Target, the bacterial HTH-type transcriptional regulator YodB: MARREQLADNTHEPLAKLLRILSSPWTMLLLHRLHVEGPKRFGELKRRLGAISTKTLTERLRMLEGEGWLTRHYEPTVPPQVTYAITERVLELDGVMQELDRIAERWYGQDRK

Starting binder, an 83-residue minibinder: SPLRLIKIYIFDSENNPITSVRLRVRARPSSEPGPDLLKFRFRWRGEELSVFVGGAGSTGLSEEELRELARRAMEEALRRLFQ

Structure prediction before any mutation:
């Protein structure tokens, strides 16, 4: 059996999980739209994301809701209306993103003329 | 009791976002958890506005308490914006 170097299994590390979710395709833009523009129905969100497919958006919303990052408001109209919003968990993350933006400006802000 | 983050989102009658307000609310013990996202409608200067409260379920506040919180937050935010 060929030896392979496996120093640590990071699949259970909380930070690694957070970073994998954040870095998945469309997730950052999706969270940004909901944060800045507020709650949206599926079609509104799809339009604001641009080239995302219906299948991909459905999968992302399901995953993010399952992780507790999104929630839904249901109105029992005909047809039913479902509106998506970020949760408190994502609101906590916004402060971290603001700190990253501040750091990035310090490190790379001189690259602008 | 811990502080919980909520966000109030304010929309005009055409479903366009106007503004939002982030609040920290002291959680209250509750025997009946509520929905995490609530929607209320209020009139403002002759227009019906829609106001969402995100993070509502973690507060332990009743729907009536959350409605009053949302109304006050909306009025303050719109006053600052359109004074």
């Amino acid at each position: 059996m060929a030896r392979r170097e496996q120093l640590a299994d990071n699949t259970h590390e909380p930070l690694a999980k957070l970073l994998r979710i954040l870095s998945s395709p469309w997730t950052m833009l999706l969270l940004h739209r909901l944060h800045v523009e507020g709650p949206k129905r599926f079609g509104e969100l799809k339009r604001r994301l641009g080239a995302i497919s219906t299948k991909t958006l459905t999968e992302r919303l399901r995953m993010l809701e399952g992780e507790g990052w999104l929630t839904r408001h249901y109105e029992p109209t005909v047809p039913p209306q479902v509106t998506y919003a970020i949760t408190e968990r994502v609101l906590e993350l916004d402060g971290v993103m603001q700190e990253l933006d501040r750091i990035a400006e310090r490190w790379y802000g001189q690259d602008r003329k | 009791s811990p502080l919980r983050l909520i966000k109030i989102y304010i929309f005009d009658s055409e479903n366009n976002p106007i503004t939002s307000v982030r609040l920290r609310v002291r959680a209250r013990p509750s025997s009946e958890p509520g929905p995490d996202l609530l929607k209320f409608r209020f009139r403002w200067r002759g227009e019906e506005l829609s106001v969402f409260v995100g993070g509502a379920g973690s507060t332990g506040l009743s729907e009536e308490e959350l409605r009053e919180l949302a109304r006050r937050a909306m009025e303050e935010a719109l006053r600052r914006l359109f004074q």

The site spanned a pair of target strands (T71, H73, E75, T83, A85), the loop holding G38 and P39, and nearby helices (H35, E44, E88, L91, D94). In the starting binder, Y9 and F11 covered the loop, L37 and F52 lay against the strands, and R22, K39 and R41 formed salt bridges with acidic target residues. All structures and binding outcomes described here were computed, and none came from an experiment. Each design was compared with the parent sequence, meaning the best one up to that point.

## Design 1: F11Y/L37E

F11Y/L37E underperformed the parent sequence badly in silico. Binder F11, on strand 1, had covered target G38 and P39, while L37, on strand 3, had rested on target T71, R72, H73 and A85. The variant could not be placed reliably. Burying a carboxylate at position 37 seemed a likelier cause than adding a hydroxyl at 11, but neither was tested alone.

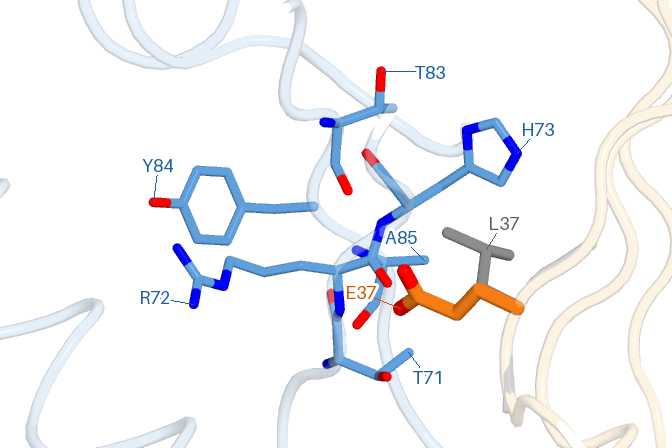
L37E overlaid on the parent's pose, with the old side chain in gray, the new one in orange and target residues including T71, H73 and A85 in blue. Here and below, any dashes link polar atoms that lie close in one sampled model; the description keeps to bonds found in a majority of the models.

## Design 2: L37Q

L37Q alone was expected to hurt binding severely. Leucine's packing against target T71, R72, H73 and A85 gave way to an uncertain complex. Glutamine is similar in size but ends in a polar amide, which suggested that this patch needed a nonpolar partner.

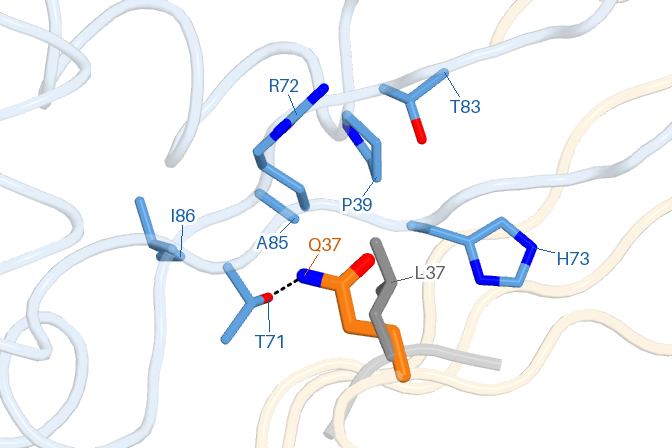
L37Q beside target T71, R72, H73 and A85.

## Design 3: L3E/L37V

The L3E/L37V design was expected to be a much weaker binder, and no dependable complex emerged. Binder L3, on strand 1, had only grazed target E88, but a glutamate there might have been repelled by it. Valine kept position 37 nonpolar while shortening its reach toward the target strands. Either mutation, or both, could have been responsible.

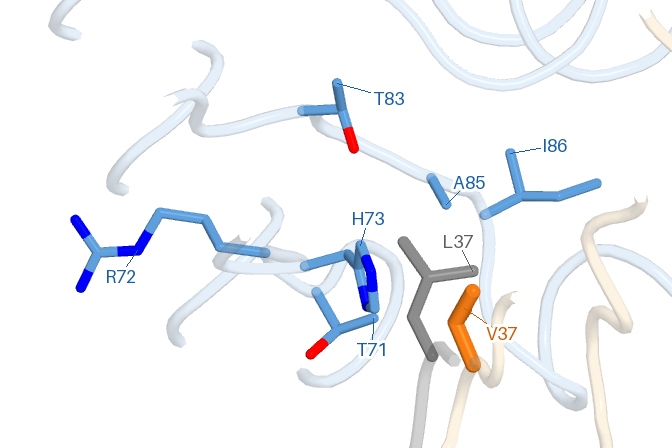
L37V with target T71, H73, A85 and I86.

## Design 4: N15S

N15S performed about as well as the parent sequence in silico and was not kept. N15, in a binder loop, had hydrogen-bonded to target E44, whereas serine made no lasting contact. That bond apparently contributed little, as is common where water can replace either partner.

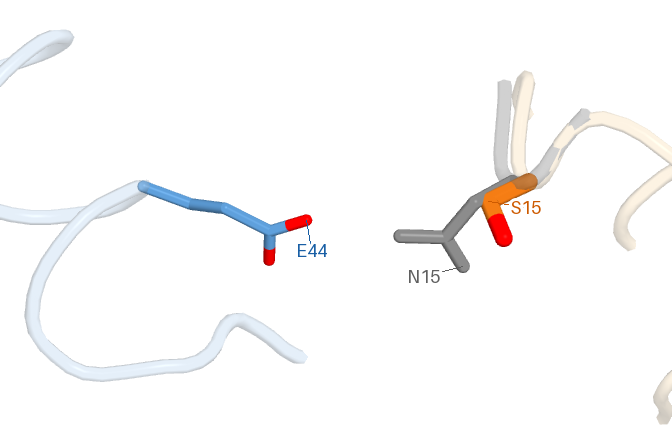
N15S and target E44.

## Design 5: K39R/F52E

Together, K39R/F52E were expected to hurt greatly. Binder K39, on strand 3, had touched target H73 and formed a salt bridge with E75, close to the target's like-charged R41. Binder F52, on strand 4, had sat against target P39, H73 and T83. The variant had no reliable placement. Since arginine preserved the charge at 39, exchanging a ring for an acid at 52 was the more plausible cause.

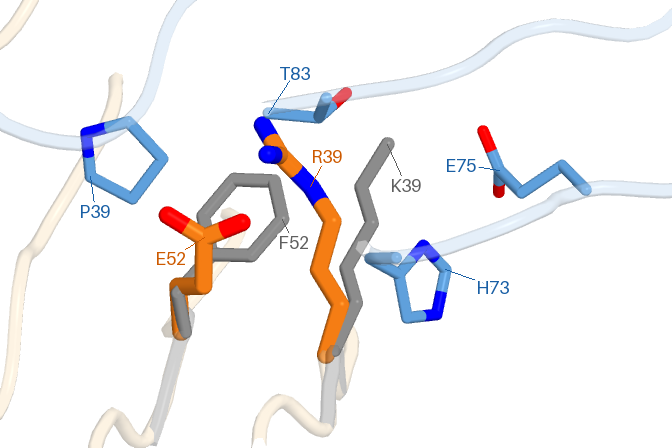
K39R/F52E overlaid on the parent's pose, with target P39, H73, E75 and T83.

## Design 6: F52W

F52W outperformed the parent sequence in silico and was carried forward. Tryptophan met the same target residues as phenylalanine: P39, H73 and T83. Its larger ring system probably covered them more fully, and both proline and histidine pack well against aromatic faces. The gain came even though binder K39 lost its contact with target H73.

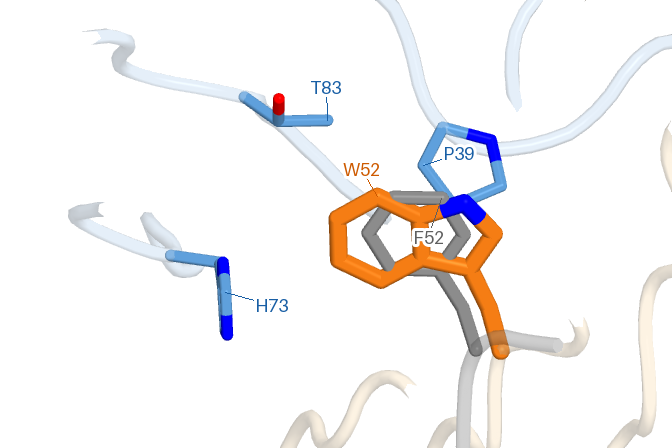
F52W against target P39, H73 and T83.

## Design 7: Y9N/W52I

Y9N/W52I was expected to be a far weaker binder than the new parent sequence. Binder Y9, on strand 1, had lain over target G38 and P39, and W52 over target P39, H73 and T83. With both rings gone, the binder found no well-defined position. Uncovering the target's proline was a reasonable explanation, though the share of each mutation was unknown.

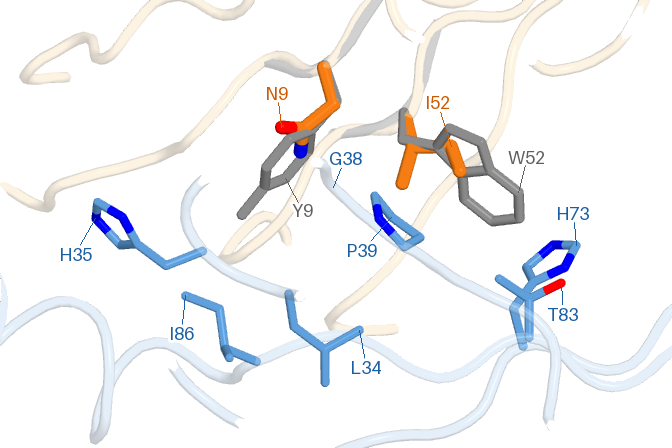
Y9N/W52I overlaid on the parent's pose, near target G38, P39, H73 and T83.

## Design 8: Y9L/W52N

In silico, Y9L/W52N underperformed by a wide margin, leaving the complex unresolved. This time binder position 9 stayed hydrophobic and 52 became polar. One aliphatic side chain paired with an asparagine, in either order, seemed unable to replace the two broad rings around target P39.

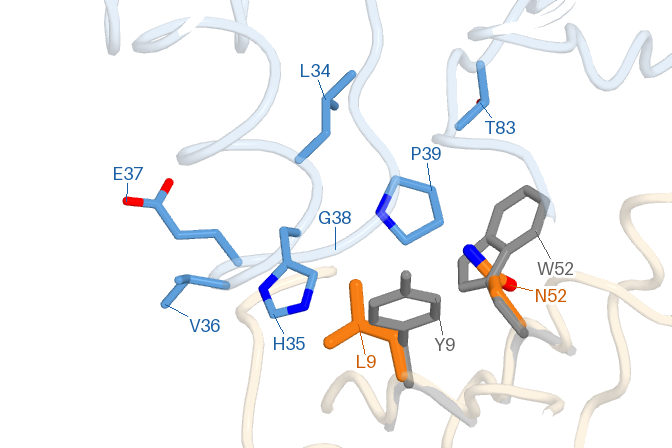
Y9L/W52N overlaid on the parent's pose, near target H35, G38, P39 and T83.

## Design 9: N15M/W52I

N15M/W52I was expected to hurt binding heavily, and it gave no trustworthy structure. The hydrogen bond from binder N15 to target E44 had looked dispensable in design 4, so suspicion fell on position 52. Isoleucine may have been too compact to span target P39, H73 and T83, although a cost from methionine could not be excluded.

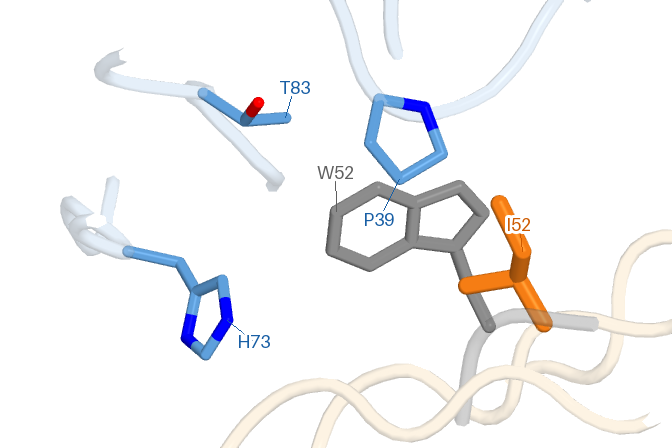
W52I with target P39, H73 and T83.

## Design 10: F11S

F11S left predicted binding essentially unchanged, and the parent sequence stayed. Serine gave up the ring's packing on target G38 and P39. Meanwhile binder N15 switched its hydrogen bond from target E44 to the backbone of P39, and binder L37 also reached that proline. Either F11 added little or these shifts made up for it.

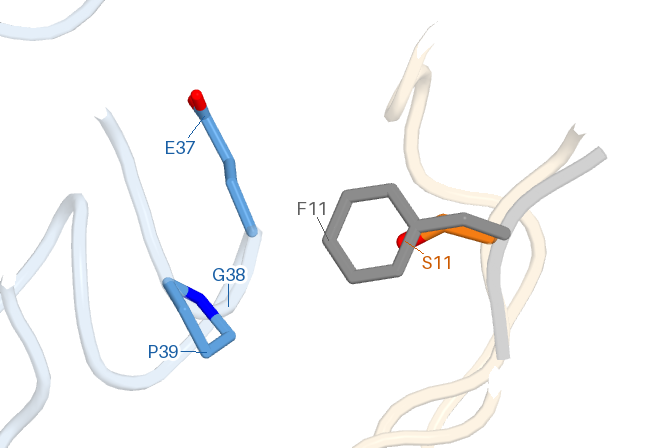
F11S next to target E37, G38 and P39.

## Design 11: R4Q/D36F

R4Q/D36F underperformed sharply in silico. In the parent sequence, R4 on strand 1 had formed a salt bridge with target E88, and the loop residue D36 had just brushed target T71 and T87. Losing the charge pair or crowding the loop with a ring could each have mattered, but the modelled complex was too uncertain to tell.

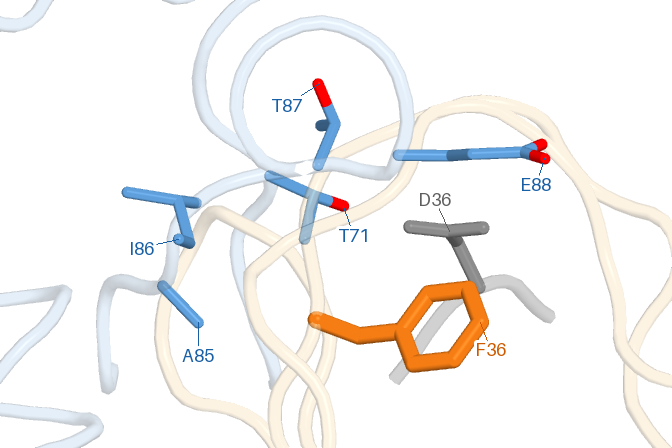
D36F overlaid on the parent's pose, near target T71, T87 and E88.

## Design 12: I6V/L37K

With I6V/L37K, the design was expected to be a much weaker binder and had no settled placement. Binder I6, on strand 1, had made only glancing contact with target L91, while L37 had lain on target T71, H73 and A85. An effect of I6V remained possible, but lysine fitted the pattern of glutamate and glutamine, in which polar groups at 37 appeared poorly tolerated.

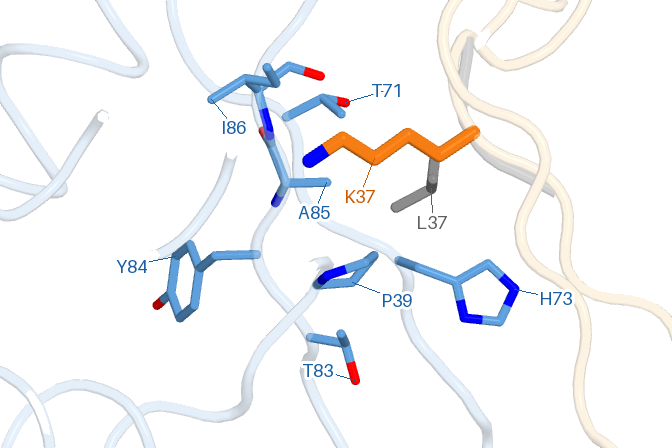
L37K overlaid on the parent's pose, facing target T71, H73 and A85.

## Design 13: R22K/G54D

The pair R22K/G54D was expected to hurt a great deal. Binder R22, on strand 2, had packed against target D94 and formed a salt bridge with it, while G54, on strand 4, had no consistent contact. No reliable complex was obtained. Lysine kept the charge but may have changed the bridge's geometry, and aspartate may have put a charge where water could not easily reach it.

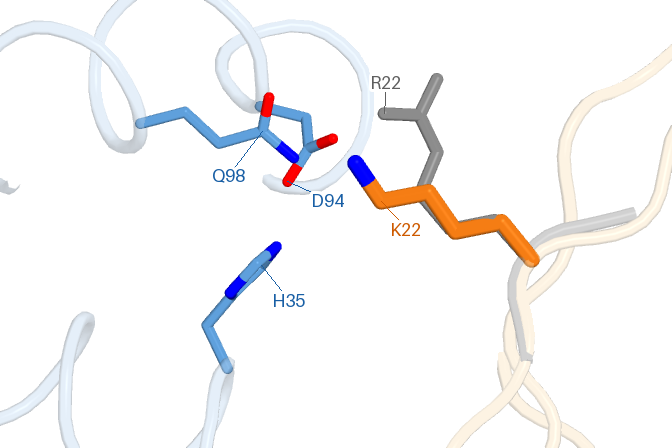
R22K with target H35, D94 and Q98.

## Design 14: L37V/G54V

L37V/G54V was expected to be a much stronger binder and became the parent sequence. Binder V37 retained leucine's contacts with target T71, H73 and A85. V54 reached target I86 and L91, which glycine had left uncovered. Binder Y9 also gained packing against target H35 and E37, plus a hydrogen bond to the H35 backbone.

Valine suits a strand and could fill a small hydrophobic gap, making G54V the likelier source of the gain, though it was never tested alone. L37V had also appeared in design 3, so the poor result there probably arose from L3E or depended on the surrounding residues.

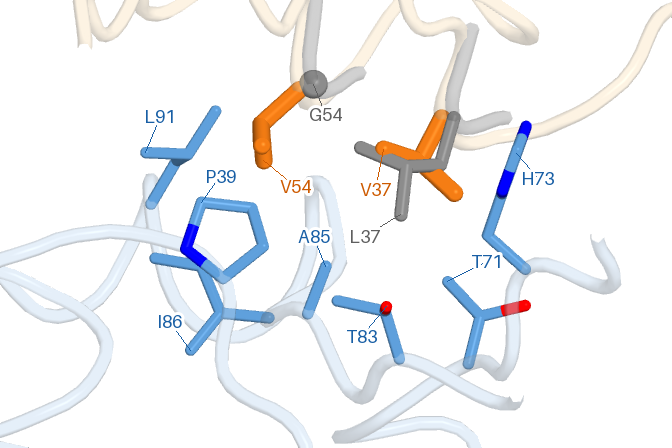
L37V/G54V with target T71, H73, A85, I86 and L91.

## Design 15: K39Q/V54M

K39Q/V54M underperformed the new parent sequence in silico. Glutamine lost the salt bridge to target E75 and only skimmed that residue and H73. Methionine lay against target P39 and A85 instead of I86 and L91. Binder D36 and V37 both came away from target T71, and V37 from A85 too. The longer side chain may have wedged the sheet outward, but its effect could not be separated from the lost charge pair.

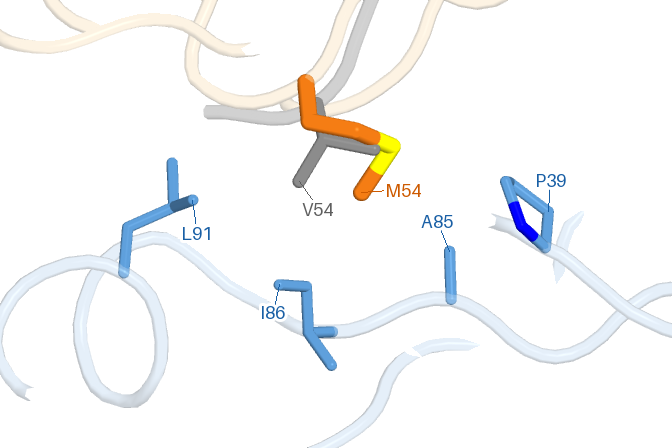
V54M among target P39, A85, I86 and L91.

## Design 16: F11H/D36P

F11H/D36P was expected to help, and both mutations were kept. Histidine preserved the packing on target G38 and P39 and added a hydrogen bond to the E37 backbone, which a phenyl ring cannot make. Proline touched target T71 as aspartate had, and may have stiffened the binder loop.

Elsewhere, binder Y9 and N15 gained hydrogen bonds to the backbones of target L34 and P39, respectively, and binder P17 met target E37. This suggested a closer fit around the target loop, with the credit belonging to the pair.

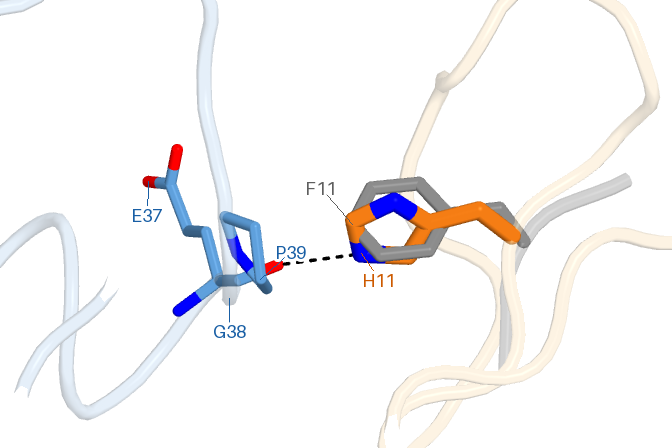
F11H beside target E37, G38 and P39.

## Design 17: L5M/V54R

L5M/V54R was expected to be a far weaker binder, with no convincing position on the target. Binder L5, on strand 1, had rested on target L91, and V54 on target I86 and L91. Methionine is a mild replacement for leucine, so the long, charged arginine facing a hydrophobic patch was the stronger suspect.

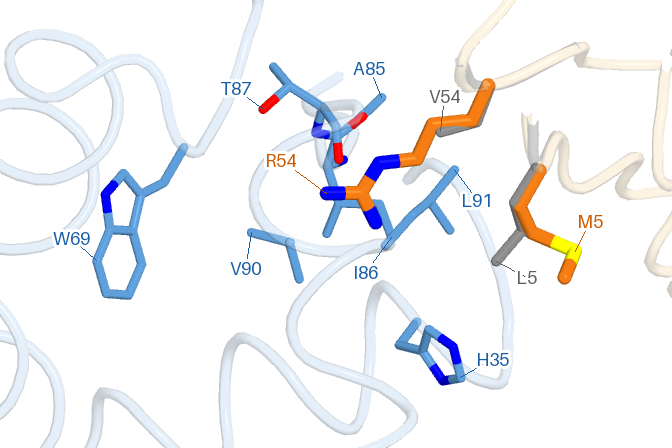
L5M/V54R overlaid on the parent's pose, near target A85, I86 and L91.

## Design 18: S20R/G55R

The S20R/G55R design underperformed drastically in silico and yielded no clear binding mode. Binder S20, on strand 2, had lightly touched target V36, and G55, in a loop, had skirted target E88 and L91. The nearby acid might have suited an arginine, but there may have been too little room at either position, or the loop may have needed glycine's flexibility.

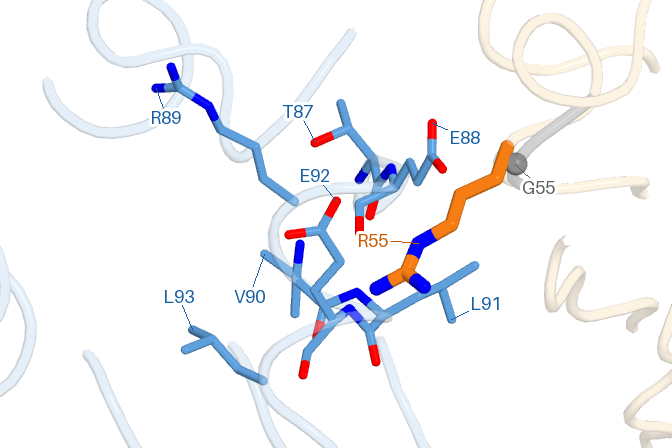
G55R overlaid on the parent's pose, near target E88, L91 and E92.

## Design 19: I6K/N15H

I6K/N15H was expected to hurt severely, and the binder's placement became unreliable. Binder N15 had hydrogen-bonded to target E44 and the P39 backbone, while I6 had scarcely reached target L91. Since serine had been tolerated at 15, these contacts did not readily explain so large a loss. Histidine's bulk, or lysine disturbing the binder's own fold, remained possibilities.

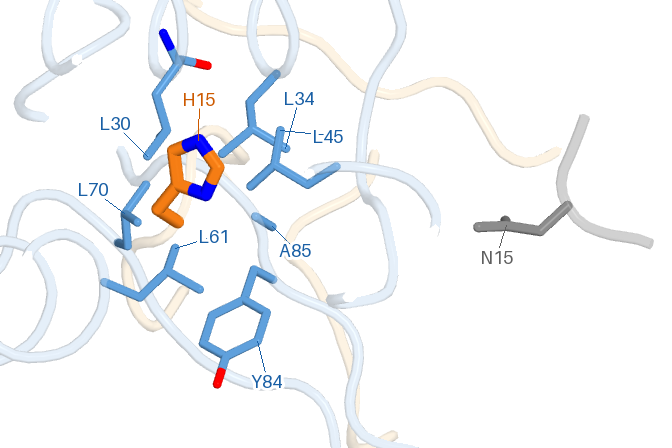
N15H with target residues including L34, L45 and Y84.

## The best design

Design 16 was the best overall, carrying F11H/D36P/L37V/F52W/G54V. Its interface was predicted with confidence, and it was expected to be a much stronger binder than the starting design.

Final sequence: SPLRLIKIYIHDSENNPITSVRLRVRARPSSEPGPPVLKFRFRWRGEELSVWVVGAGSTGLSEEELRELARRAMEEALRRLFQ

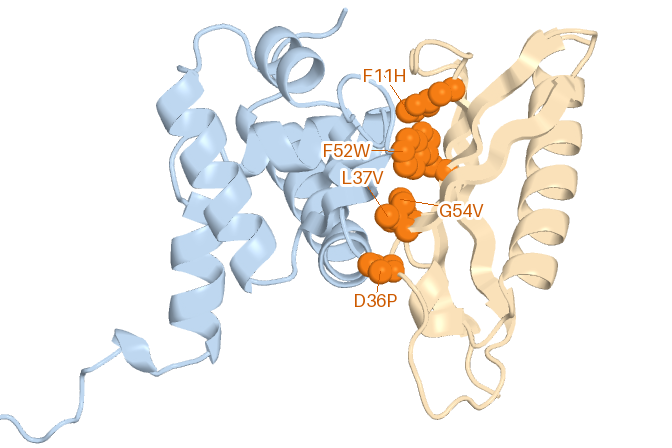
The whole final complex, with the target in pale blue, the binder in pale orange and the side chains that differ from the start as orange spheres.

## What YodB wanted from a binder

The predictions favored aromatic rings around target P39, with compact nonpolar side chains alongside. Tryptophan at binder position 52, against target P39, H73 and T83, was the only gain traced to a single mutation. Binder Y9 covered the same loop and hydrogen-bonded to the backbone of target L34 and H35. Position 37 suited leucine, or valine together with V54, over target T71, H73 and A85. Position 54 did best with valine against target I86 and L91.

Around this core, the favored design kept binder L5 and K7 on target L91, binder R22 paired with target D94, and binder K39 and R41 paired with target E75. H11 and P36 were expected to help as a pair, although position 11, like 15, also tolerated serine.

The clearest thing to avoid was a polar or charged side chain at binder position 37. The predictions also disfavored designs that removed the ring at 9 or 52, put a charged or long side chain at 54, or placed arginines at 20 and 55, though that evidence came entirely from paired mutations.